Shaping an antibody Fv against endothelial lipase

The target is an endothelial lipase from Obtectomera, possibly just one domain of the protein. Its site combines helices and nearby loops, mixing acidic side chains with hydrophobic ones.

Target sequence: MNHNTYWLYTRENMYESQELRMNDPDSLTKSNFNVSKNTVFVVHGWKGNGTNTISRILTSAFLSDGDVNVIVVDYSTNADLMYILAMEAVNQVGEFLGLFIDWLNTFGMSYETTHLVGFSLGAHVVGLAGRFCNGAIKRITALDPAGPLWYDNENRIQNTDADYVEVIHTNMLLFGFDGKIGDADFYPNGGIFMPECSINACSHSISYIYMAQ

Starting Fv: VH: EVQLQESGPSLVKPSQTLSLTCSVTGDKKGLGERSWIRKFPGNKLEYMGYIGFSGSTKYHPSLKSRISITRDTSKNQHYLQLSSVTTEDTATYYCANKNMDYWGEGTLVTVSA VL: DIVLTQSPATLSVTPGDSVSLSCRASQSVDYRLHWYQQKSHESPRLLIKYTYALQSGIPSRFSGSGSGTDFTLSINSVETEDFGMYFCQQSESFPYTFGGGTKLEIK

Backbone model:
């Protein structure tokens, strides 16, 4: 059952989202979406939503950096579940995101100009979406991918999920995945604990602040 | 563009092992998970099984005692072995990725004495 | 195993007609139902994945609908290149299974 919603931001509507609905061409043609611009998808983590801190910070950062389409993915219906259930729902969330990306491609959006950014549980969502698109997407950035129950999971993000996969590790031993994943893996301060933080939840979350810089 | 090609013998005797190779070209980082499908006379299609990213496999229950799917990632190939064949294994064999977006051309294998 | 029953077995039509092909599952496959076309001496070609998603390069006259156990492939204004076999396939439960096929032929 698809519970994903997709919220477009561009420089023409930086503060007022526009909903894009799969199989509703009017939602796309009446929006500010521009197929000739690069497109960035932003995917929140467990207990997140389309208006939370990561969604807002990354949207602002990408629009400040370039004239792009930013699509914020809200999978909060599934992300609000208990962790084990939310983790199991990631397959479904990733499949529907992949279908949505393929749908945009039929209207001219290029996989070569598409960038997926996922935080924590959302890192595995974008991995699955990339895999669903046969690894054709140009770039995935994974921000401290969720670690608990993912180490032996076949559905975790892998470097084959896009043309280029990069990972920022900030809390590897608890909330974040401990291990090499991408084509490039970055380990600020060793990747375990961040000096700006007093708790592991802060170290996990600071990954998207580092990305925004 | 991505191309898959089956190779192997077209005739196999009963009780022998059927061995096929799938060679893949034109993919950037590989097709990920790989599979084998067969089509019997009479247009019946059967998904035989797949090999996942970790090398783990999942096989059709009716074939589980006789089937092996393996791969060589350095050669971008995957393989089918089906032991103890009978005439009922006569079919056109296709290789594909797990979700069957890409298919090989197919190779007819006849099991006959 | 989930059994997919396709009907009719054969559908004879004149080019320009609009047709619907049925696929019924023995238990729910949710949205994980896919449609393939296979012409004589060719490999199957994926037309529609996940009930509705039209594959790149497939004409817009093809569409899919349904959910759960009842699914339909529709072809609006059949063209001569559309004749051949059509198979549905489910990926909800392993082993993945195919329907028995519908042959679309010229009247």
């Amino acid at each position: 059952m698809n519970h994903n919603t997709y919220w477009l931001y561009t420089r023409e509507n930086m503060y007022e989202s526009q909903e894009l609905r799969m199989n509703d061409p009017d939602s796309l043609t009446k929006s500010n979406f521009n197929v000739s611009k690069n497109t960035v998808f932003v995917v929140h983590g467990w207990k997140g939503n389309g208006t939370n801190t990561i969604s807002r910070i990354l949207t602002s950062a990408f629009l400040s950096d370039g004239d792009v389409n930013v699509i914020v993915v809200d999978y909060s219906t599934n992300a609000d579940l208990m962790y084990i259930l939310a983790m199991e729902a990631v397959n479904q969330v990733g499949e529907f995101l992949g279908l949505f990306i393929d749908w945009l491609n039929t209207f001219g959006m290029s996989y070569e100009t598409t960038h997926l950014v996922g935080f924590s549980l959302g890192a595995h969502v974008v991995g699955l979406a990339g895999r669903f698109c046969n690894g054709a997407i140009k770039r995935i950035t994974a921000l401290d991918p969720a670690g608990p129950l993912w180490y032996d999971n076949e559905n975790r993000i892998q470097n084959t999920d896009a043309d280029y996969v990069e990972v920022i590790h900030t809390n590897m031993l608890l909330f974040g995945f401990d291990g090499k994943i991408g084509d490039a893996d970055f380990y600020p301060n060793g990747g375990i604990f961040m000096p700006e933080c007093s708790i592991n939840a802060c170290s996990h979350s600071i990954s998207y602040i580092y990305m925004a810089q | 563009e991505v191309q898959l090609q089956e190779s192997g013998p077209s005739l196999v005797k009963p009780s022998q092992t059927l061995s096929l190779t799938c060679s893949v070209t034109g993919d950037k980082k590989g097709l990920g998970e790989r599979s084998w499908i067969r089509k019997f006379p009479g247009n019946k299609l059967e998904y035989m099984g797949y090999i996942g990213f970790s090398g783990s496999t999942k096989y059709h229950p009716s074939l589980k005692s006789r089937i092996s799917i393996t791969r060589d990632t350095s050669k971008n190939q995957h393989y089918l072995q089906l032991s103890s064949v009978t005439t009922e294994d006569t079919a056109t064999y296709y290789c594909a990725n797990k979700n069957m977006d890409y298919w090989g051309e197919g190779t007819l294998v006849t099991v006959s004495a | 195993d989930i059994v997919l029953t396709q009907s009719p077995a054969t559908l004879s039509v004149t080019p320009g007609d609009s047709v619907s092909l049925s696929c019924r599952a023995s238990q729910s496959v949710d949205y994980r139902l896919h449609w393939y076309q296979q012409k004589s001496h060719e490999s199957p070609r994926l037309l529609i994945k996940y009930t509705y998603a039209l594959q790149s390069g497939i004409p817009s006259r093809f569409s899919g609908s349904g959910s759960g156990t009842d699914f339909t492939l529709s072809i609006n204004s059949v063209e001569t290149e559309d004749f051949g076999m059509y198979f549905c396939q489910q990926s909800e439960s392993f082993p993945y299974t195919f329907g028995g096929g519908t042959k679309l032929e010229i009247k």

Every structure and binding outcome here is computed by a predictive model, with nothing measured in an assay. Numbering is sequential along each chain, and residues without a heavy-chain or light-chain label belong to the target. Each step is compared with the baseline, the best design so far.

Q: What does heavy-chain N97H do in CDR-H3?

A: Predicted binding is sharply reduced. The asparagine only grazes N134, yet with histidine the model cannot place the Fv reliably. So faint a contact does not explain this, though the ring may be too bulky here.

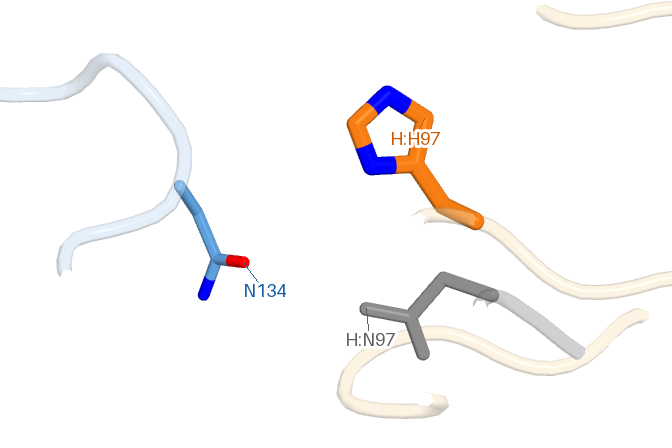
Heavy-chain N97H near N134, with the old side chain gray, the new one orange and target residues blue. The close-ups each come from a single predicted structure, whose polar contacts are dashed; the description keeps to bonds found in a majority of the models.

Q: What about light-chain A53Y, in CDR-L2?

A: Predicted binding is essentially unchanged. Alanine hardly reaches L99, while tyrosine rests against L99 and M22. The extra contact brings no clear benefit, and the baseline stays.

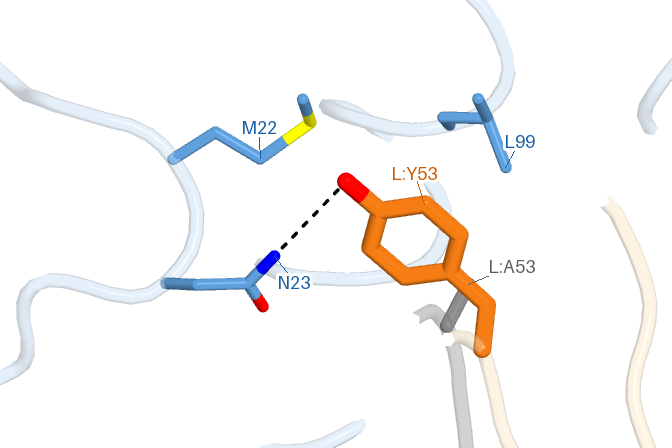
Light-chain A53Y with M22, N23 and L99.

Q: And light-chain A53L?

A: This outperforms the baseline in silico and is carried forward. Leucine trades alanine's faint touch on L99 for packing against D102, W103 and T106. Its branched, nonpolar side chain probably fits this helical surface in a way that the flat tyrosine ring does not.

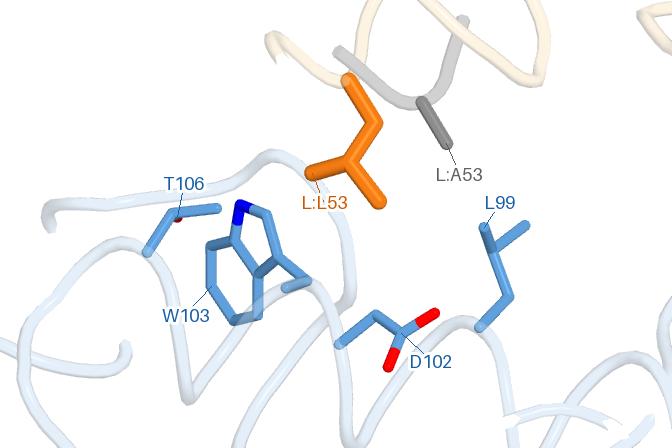
Light-chain A53L with L99, D102, W103 and T106.

Q: How does heavy-chain S56K + light-chain Y50S fare, in CDR-H2 and CDR-L2?

A: It underperforms badly in silico and is dropped. The lysine exchanges a hydrogen bond to E154 for one to the D152 backbone. Light-chain Y50 hydrogen-bonds to E95 and lies against E95, L99 and F132, whereas serine merely brushes the latter two. Light-chain L53 also slips from W103 and T106 toward L99. Losing the ring is the likelier cause, but the replacements are not separated.

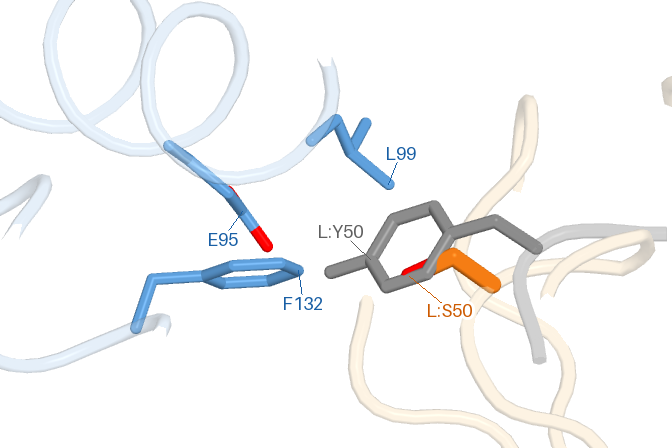
Light-chain Y50S with E95, L99 and F132.

Q: What follows from heavy-chain F53H + N99R, in CDR-H2 and CDR-H3?

A: Predicted binding is improved, and both join the baseline. Histidine keeps phenylalanine's packing on Q158 and backbone hydrogen bond to E154, while its polar ring adds hydrogen bonds to R131 and Q158. Arginine lies against F132, where asparagine had no lasting contact, a familiar pairing of cation and aromatic ring. Either could supply the gain, which comes despite heavy-chain S56 losing its bond to E154 and light-chain L53 leaving T106.

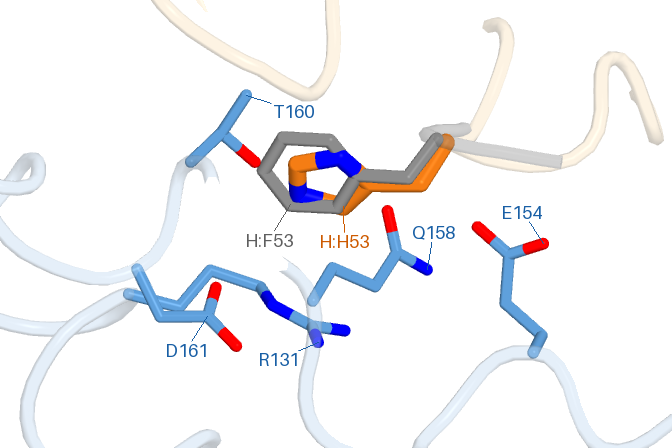
Heavy-chain F53H with R131, E154, Q158, T160 and D161.

Q: What happens with heavy-chain Y102L + light-chain R32S, in CDR-H3 and CDR-L1?

A: Predicted binding is greatly reduced, so neither is kept. The tyrosine had packed on N134 and the arginine had formed a salt bridge with E95. Without them, no trustworthy pose emerges. Serine lacks the reach and charge for that bridge, although either replacement may be responsible.

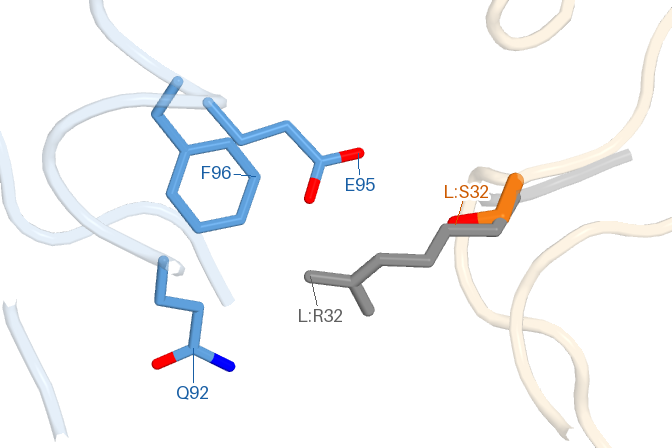
Light-chain R32S with Q92, E95 and F96.

Q: How does heavy-chain S56R compare?

A: It performs on a par in silico and is not adopted. Serine now just skims E154, while arginine hydrogen-bonds to the D152 backbone. A long cation is tolerated here, which points further toward light-chain Y50S as the trouble in the earlier pair.

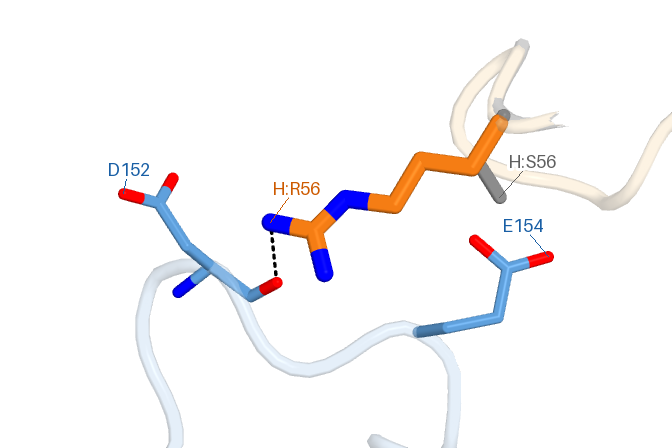
Heavy-chain S56R with D152 and E154.

Q: What comes of light-chain Y31Q, in CDR-L1?

A: Predicted binding is improved, making this the new baseline. The tyrosine, hydrogen-bonded to E95 in the starting design, by now rests on M1, and glutamine holds no steady contact. The contacts leave the gain unexplained, though shedding an awkwardly placed ring is one possibility.

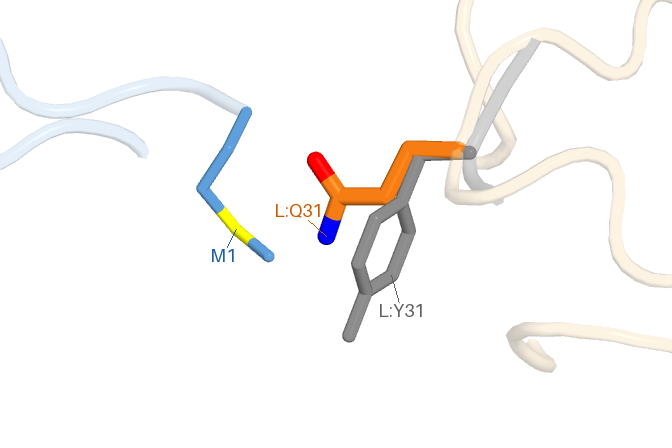
Light-chain Y31Q with M1.

Q: What is the effect of heavy-chain H53Y?

A: Predicted binding stays about level, and histidine remains. Tyrosine gives up the contacts with R131, but still packs on Q158 and bonds to E154 through its backbone. The hydrogen bond to R131 therefore seems dispensable.

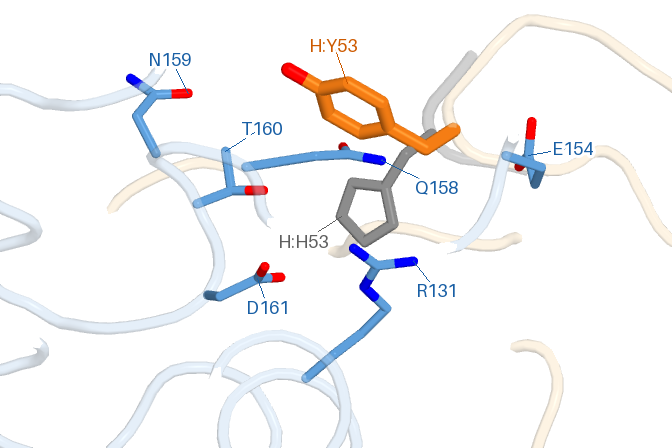
Heavy-chain H53Y with R131, E154, Q158 and T160.

Q: Where does heavy-chain Y102I + light-chain Y50F lead?

A: The pair falls far behind in silico and is discarded. Isoleucine loses a faint contact with N134. Phenylalanine preserves the packing on E95, L99 and F132 but has no hydroxyl to donate to E95. That bond may matter, yet both pairs that remove heavy-chain Y102 also fare poorly, so the cause is unresolved.

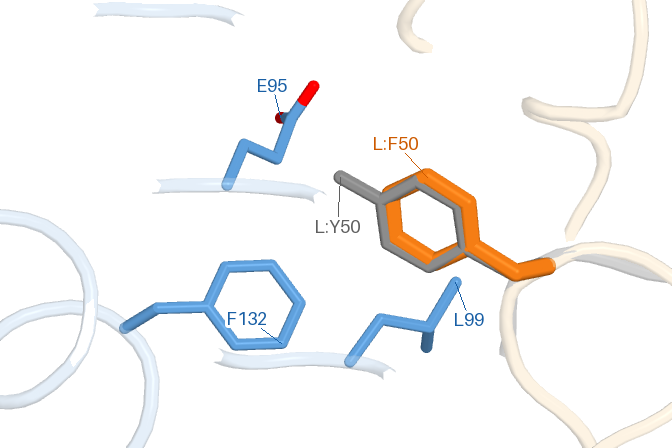
Light-chain Y50F with E95, L99 and F132.

Q: What about heavy-chain N97T?

A: Predicted binding is effectively unchanged, and the baseline holds. Threonine loses the marginal touch on N134 at no apparent cost. Alongside the histidine result, this suggests that compactness matters more here than contact.

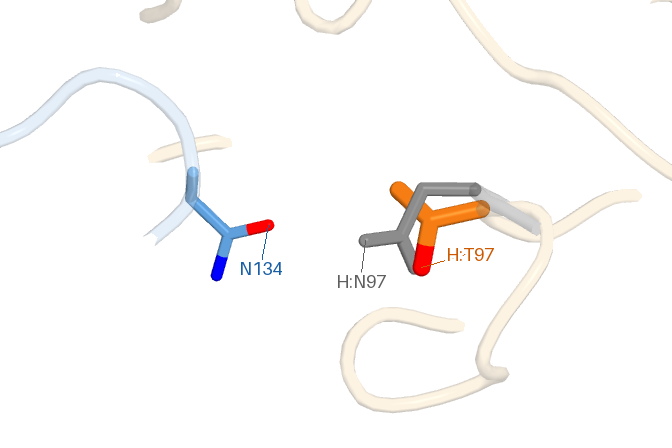
Heavy-chain N97T near N134.

Q: What does heavy-chain K29R + E33K do in CDR-H1?

A: It markedly underperforms in silico and is set aside. Heavy-chain K29 hydrogen-bonds to the backbone of N159, A162 and D163 and forms a salt bridge with D183. Arginine keeps the A162 and D163 bonds, but loses N159 and bridges to D163 instead. Lysine's compact tip may suit this cluster of oxygens better. However, heavy-chain position 33 also reverses charge, drifting from R131 toward E154 and N155, and could share the blame.

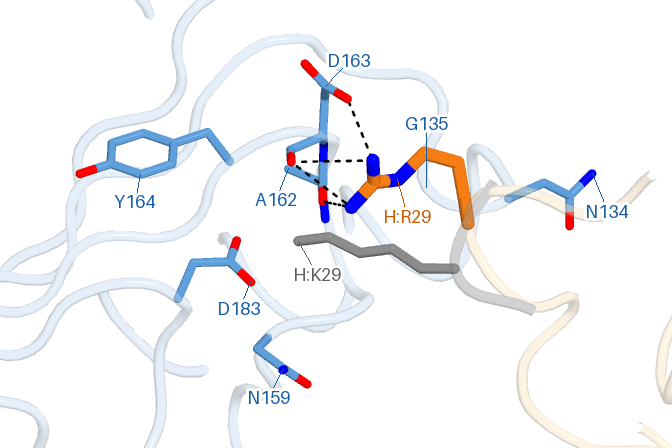
Heavy-chain K29R with N159, A162, D163 and D183.

Q: How about heavy-chain S54N + light-chain D30G, in CDR-H2 and CDR-L1?

A: The pair roughly ties in silico and is not retained. Asparagine sits against E154 as serine does, and glycine gives up only a glancing contact with F96. Little changes at the interface.

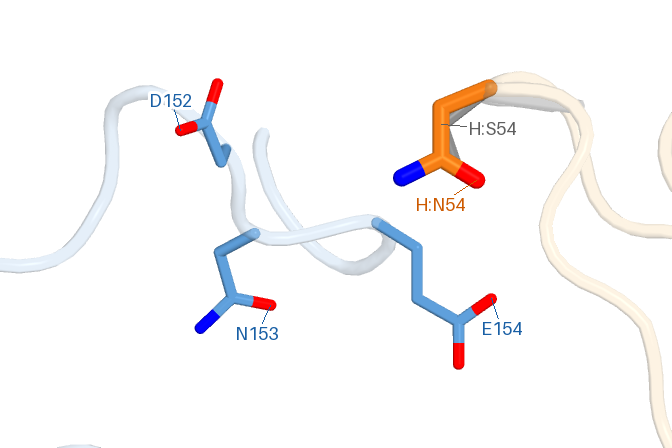
Heavy-chain S54N with D152, N153 and E154.

Q: And heavy-chain S56P?

A: Predicted binding hardly moves, so serine stays. In this baseline serine again hydrogen-bonds to E154, while proline simply packs there. That bond comes and goes between models and appears to contribute little.

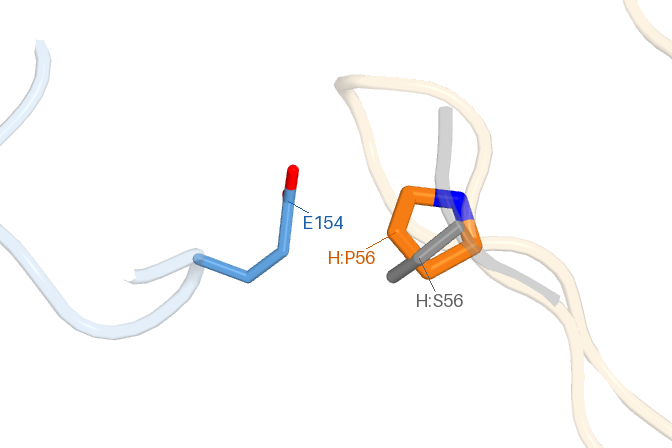
Heavy-chain S56P with E154.

Q: What results from light-chain Y50R?

A: Predicted binding is severely reduced, and tyrosine is retained. Arginine could in principle pair with E95, but the model settles on no convincing pose. This replacement comes alone, so it isolates the position. Charge apparently cannot substitute for a ring that covers L99 and F132 while bonding to E95.

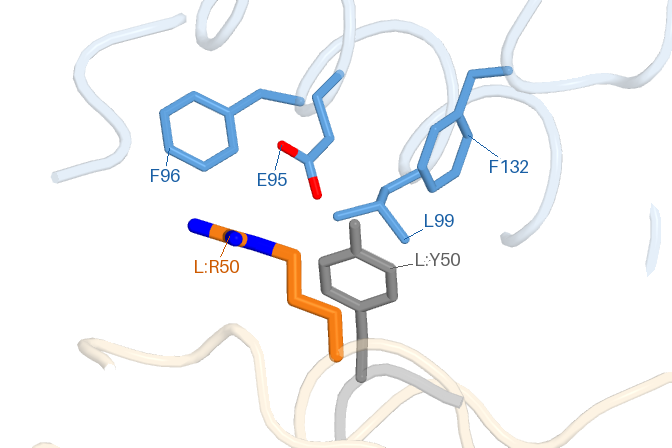
Light-chain Y50R with E95, F96, L99 and F132.

Q: How does heavy-chain D101T + light-chain L53A fare, in CDR-H3 and CDR-L2?

A: It underperforms by a wide margin in silico and is dropped. Threonine keeps aspartate's hydrogen bond to N134, whereas alanine abandons D102, W103 and T106. This fits leucine's earlier benefit, though the lost aspartate charge may also count.

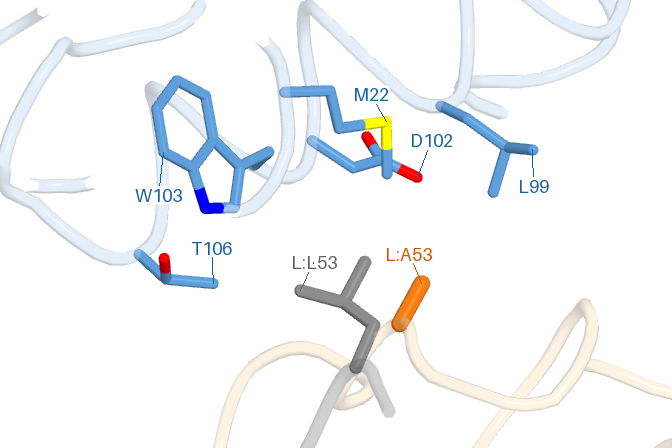
Light-chain L53A with L99, D102, W103 and T106.

Q: What does heavy-chain K28S do in CDR-H1?

A: Predicted binding is much the same, and the baseline stands. The salt bridge to E112 disappears, while heavy-chain L31 comes to rest on N134. Either the bridge adds little or the new packing offsets its loss.

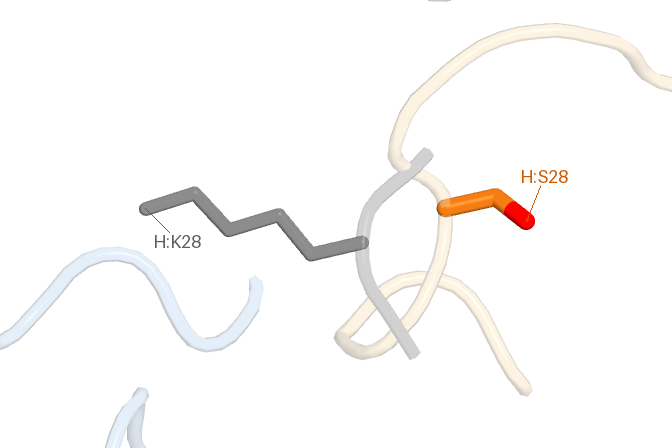
Heavy-chain K28S, with the old binder laid onto the new pose and no target residue close enough to draw.

The best design carries heavy-chain F53H + N99R and light-chain Y31Q + A53L. It far outperforms the start in silico, with a confidently predicted interface.

Final Fv: VH: EVQLQESGPSLVKPSQTLSLTCSVTGDKKGLGERSWIRKFPGNKLEYMGYIGHSGSTKYHPSLKSRISITRDTSKNQHYLQLSSVTTEDTATYYCANKRMDYWGEGTLVTVSA VL: DIVLTQSPATLSVTPGDSVSLSCRASQSVDQRLHWYQQKSHESPRLLIKYTYLLQSGIPSRFSGSGSGTDFTLSINSVETEDFGMYFCQQSESFPYTFGGGTKLEIK

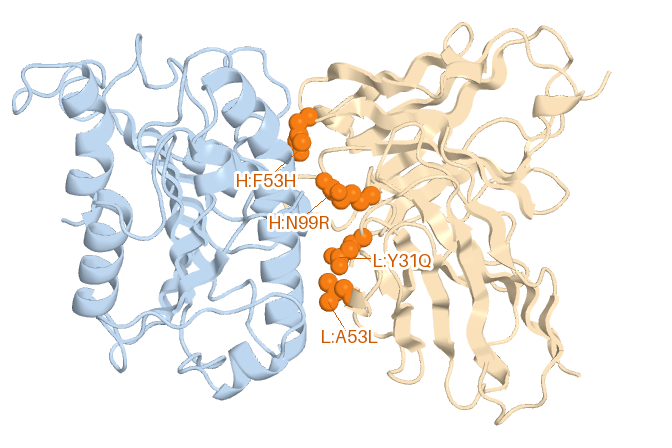
The final complex, with the target pale blue, the binder pale orange and side chains that differ from the start as orange spheres.

What does this target want from a binder? On the helices, the predictions favor tyrosine at light-chain 50, covering L99 and F132 and bonding to E95, and leucine at light-chain 53, against W103 and its neighbors. Light-chain R32 and K49 supply positive partners for E95 and D102, though neither is tested alone. At light-chain 31, glutamine is favored over tyrosine.

Toward the loops, the favored design seats lysine at heavy-chain 29 among backbone oxygens and D183, and a hydrogen-bonding side chain at heavy-chain 101 beside N134. It also has histidine or tyrosine at heavy-chain 53 against Q158 and arginine at heavy-chain 99 on F132, with the credit between those positions undivided. Heavy-chain 28, 54 and 56 look permissive.

The predictions argue against histidine at heavy-chain 97, replacing light-chain Y50 or shrinking light-chain L53. On weaker evidence from paired replacements, they also favor leaving heavy-chain K29, E33 and Y102 and light-chain R32 in place.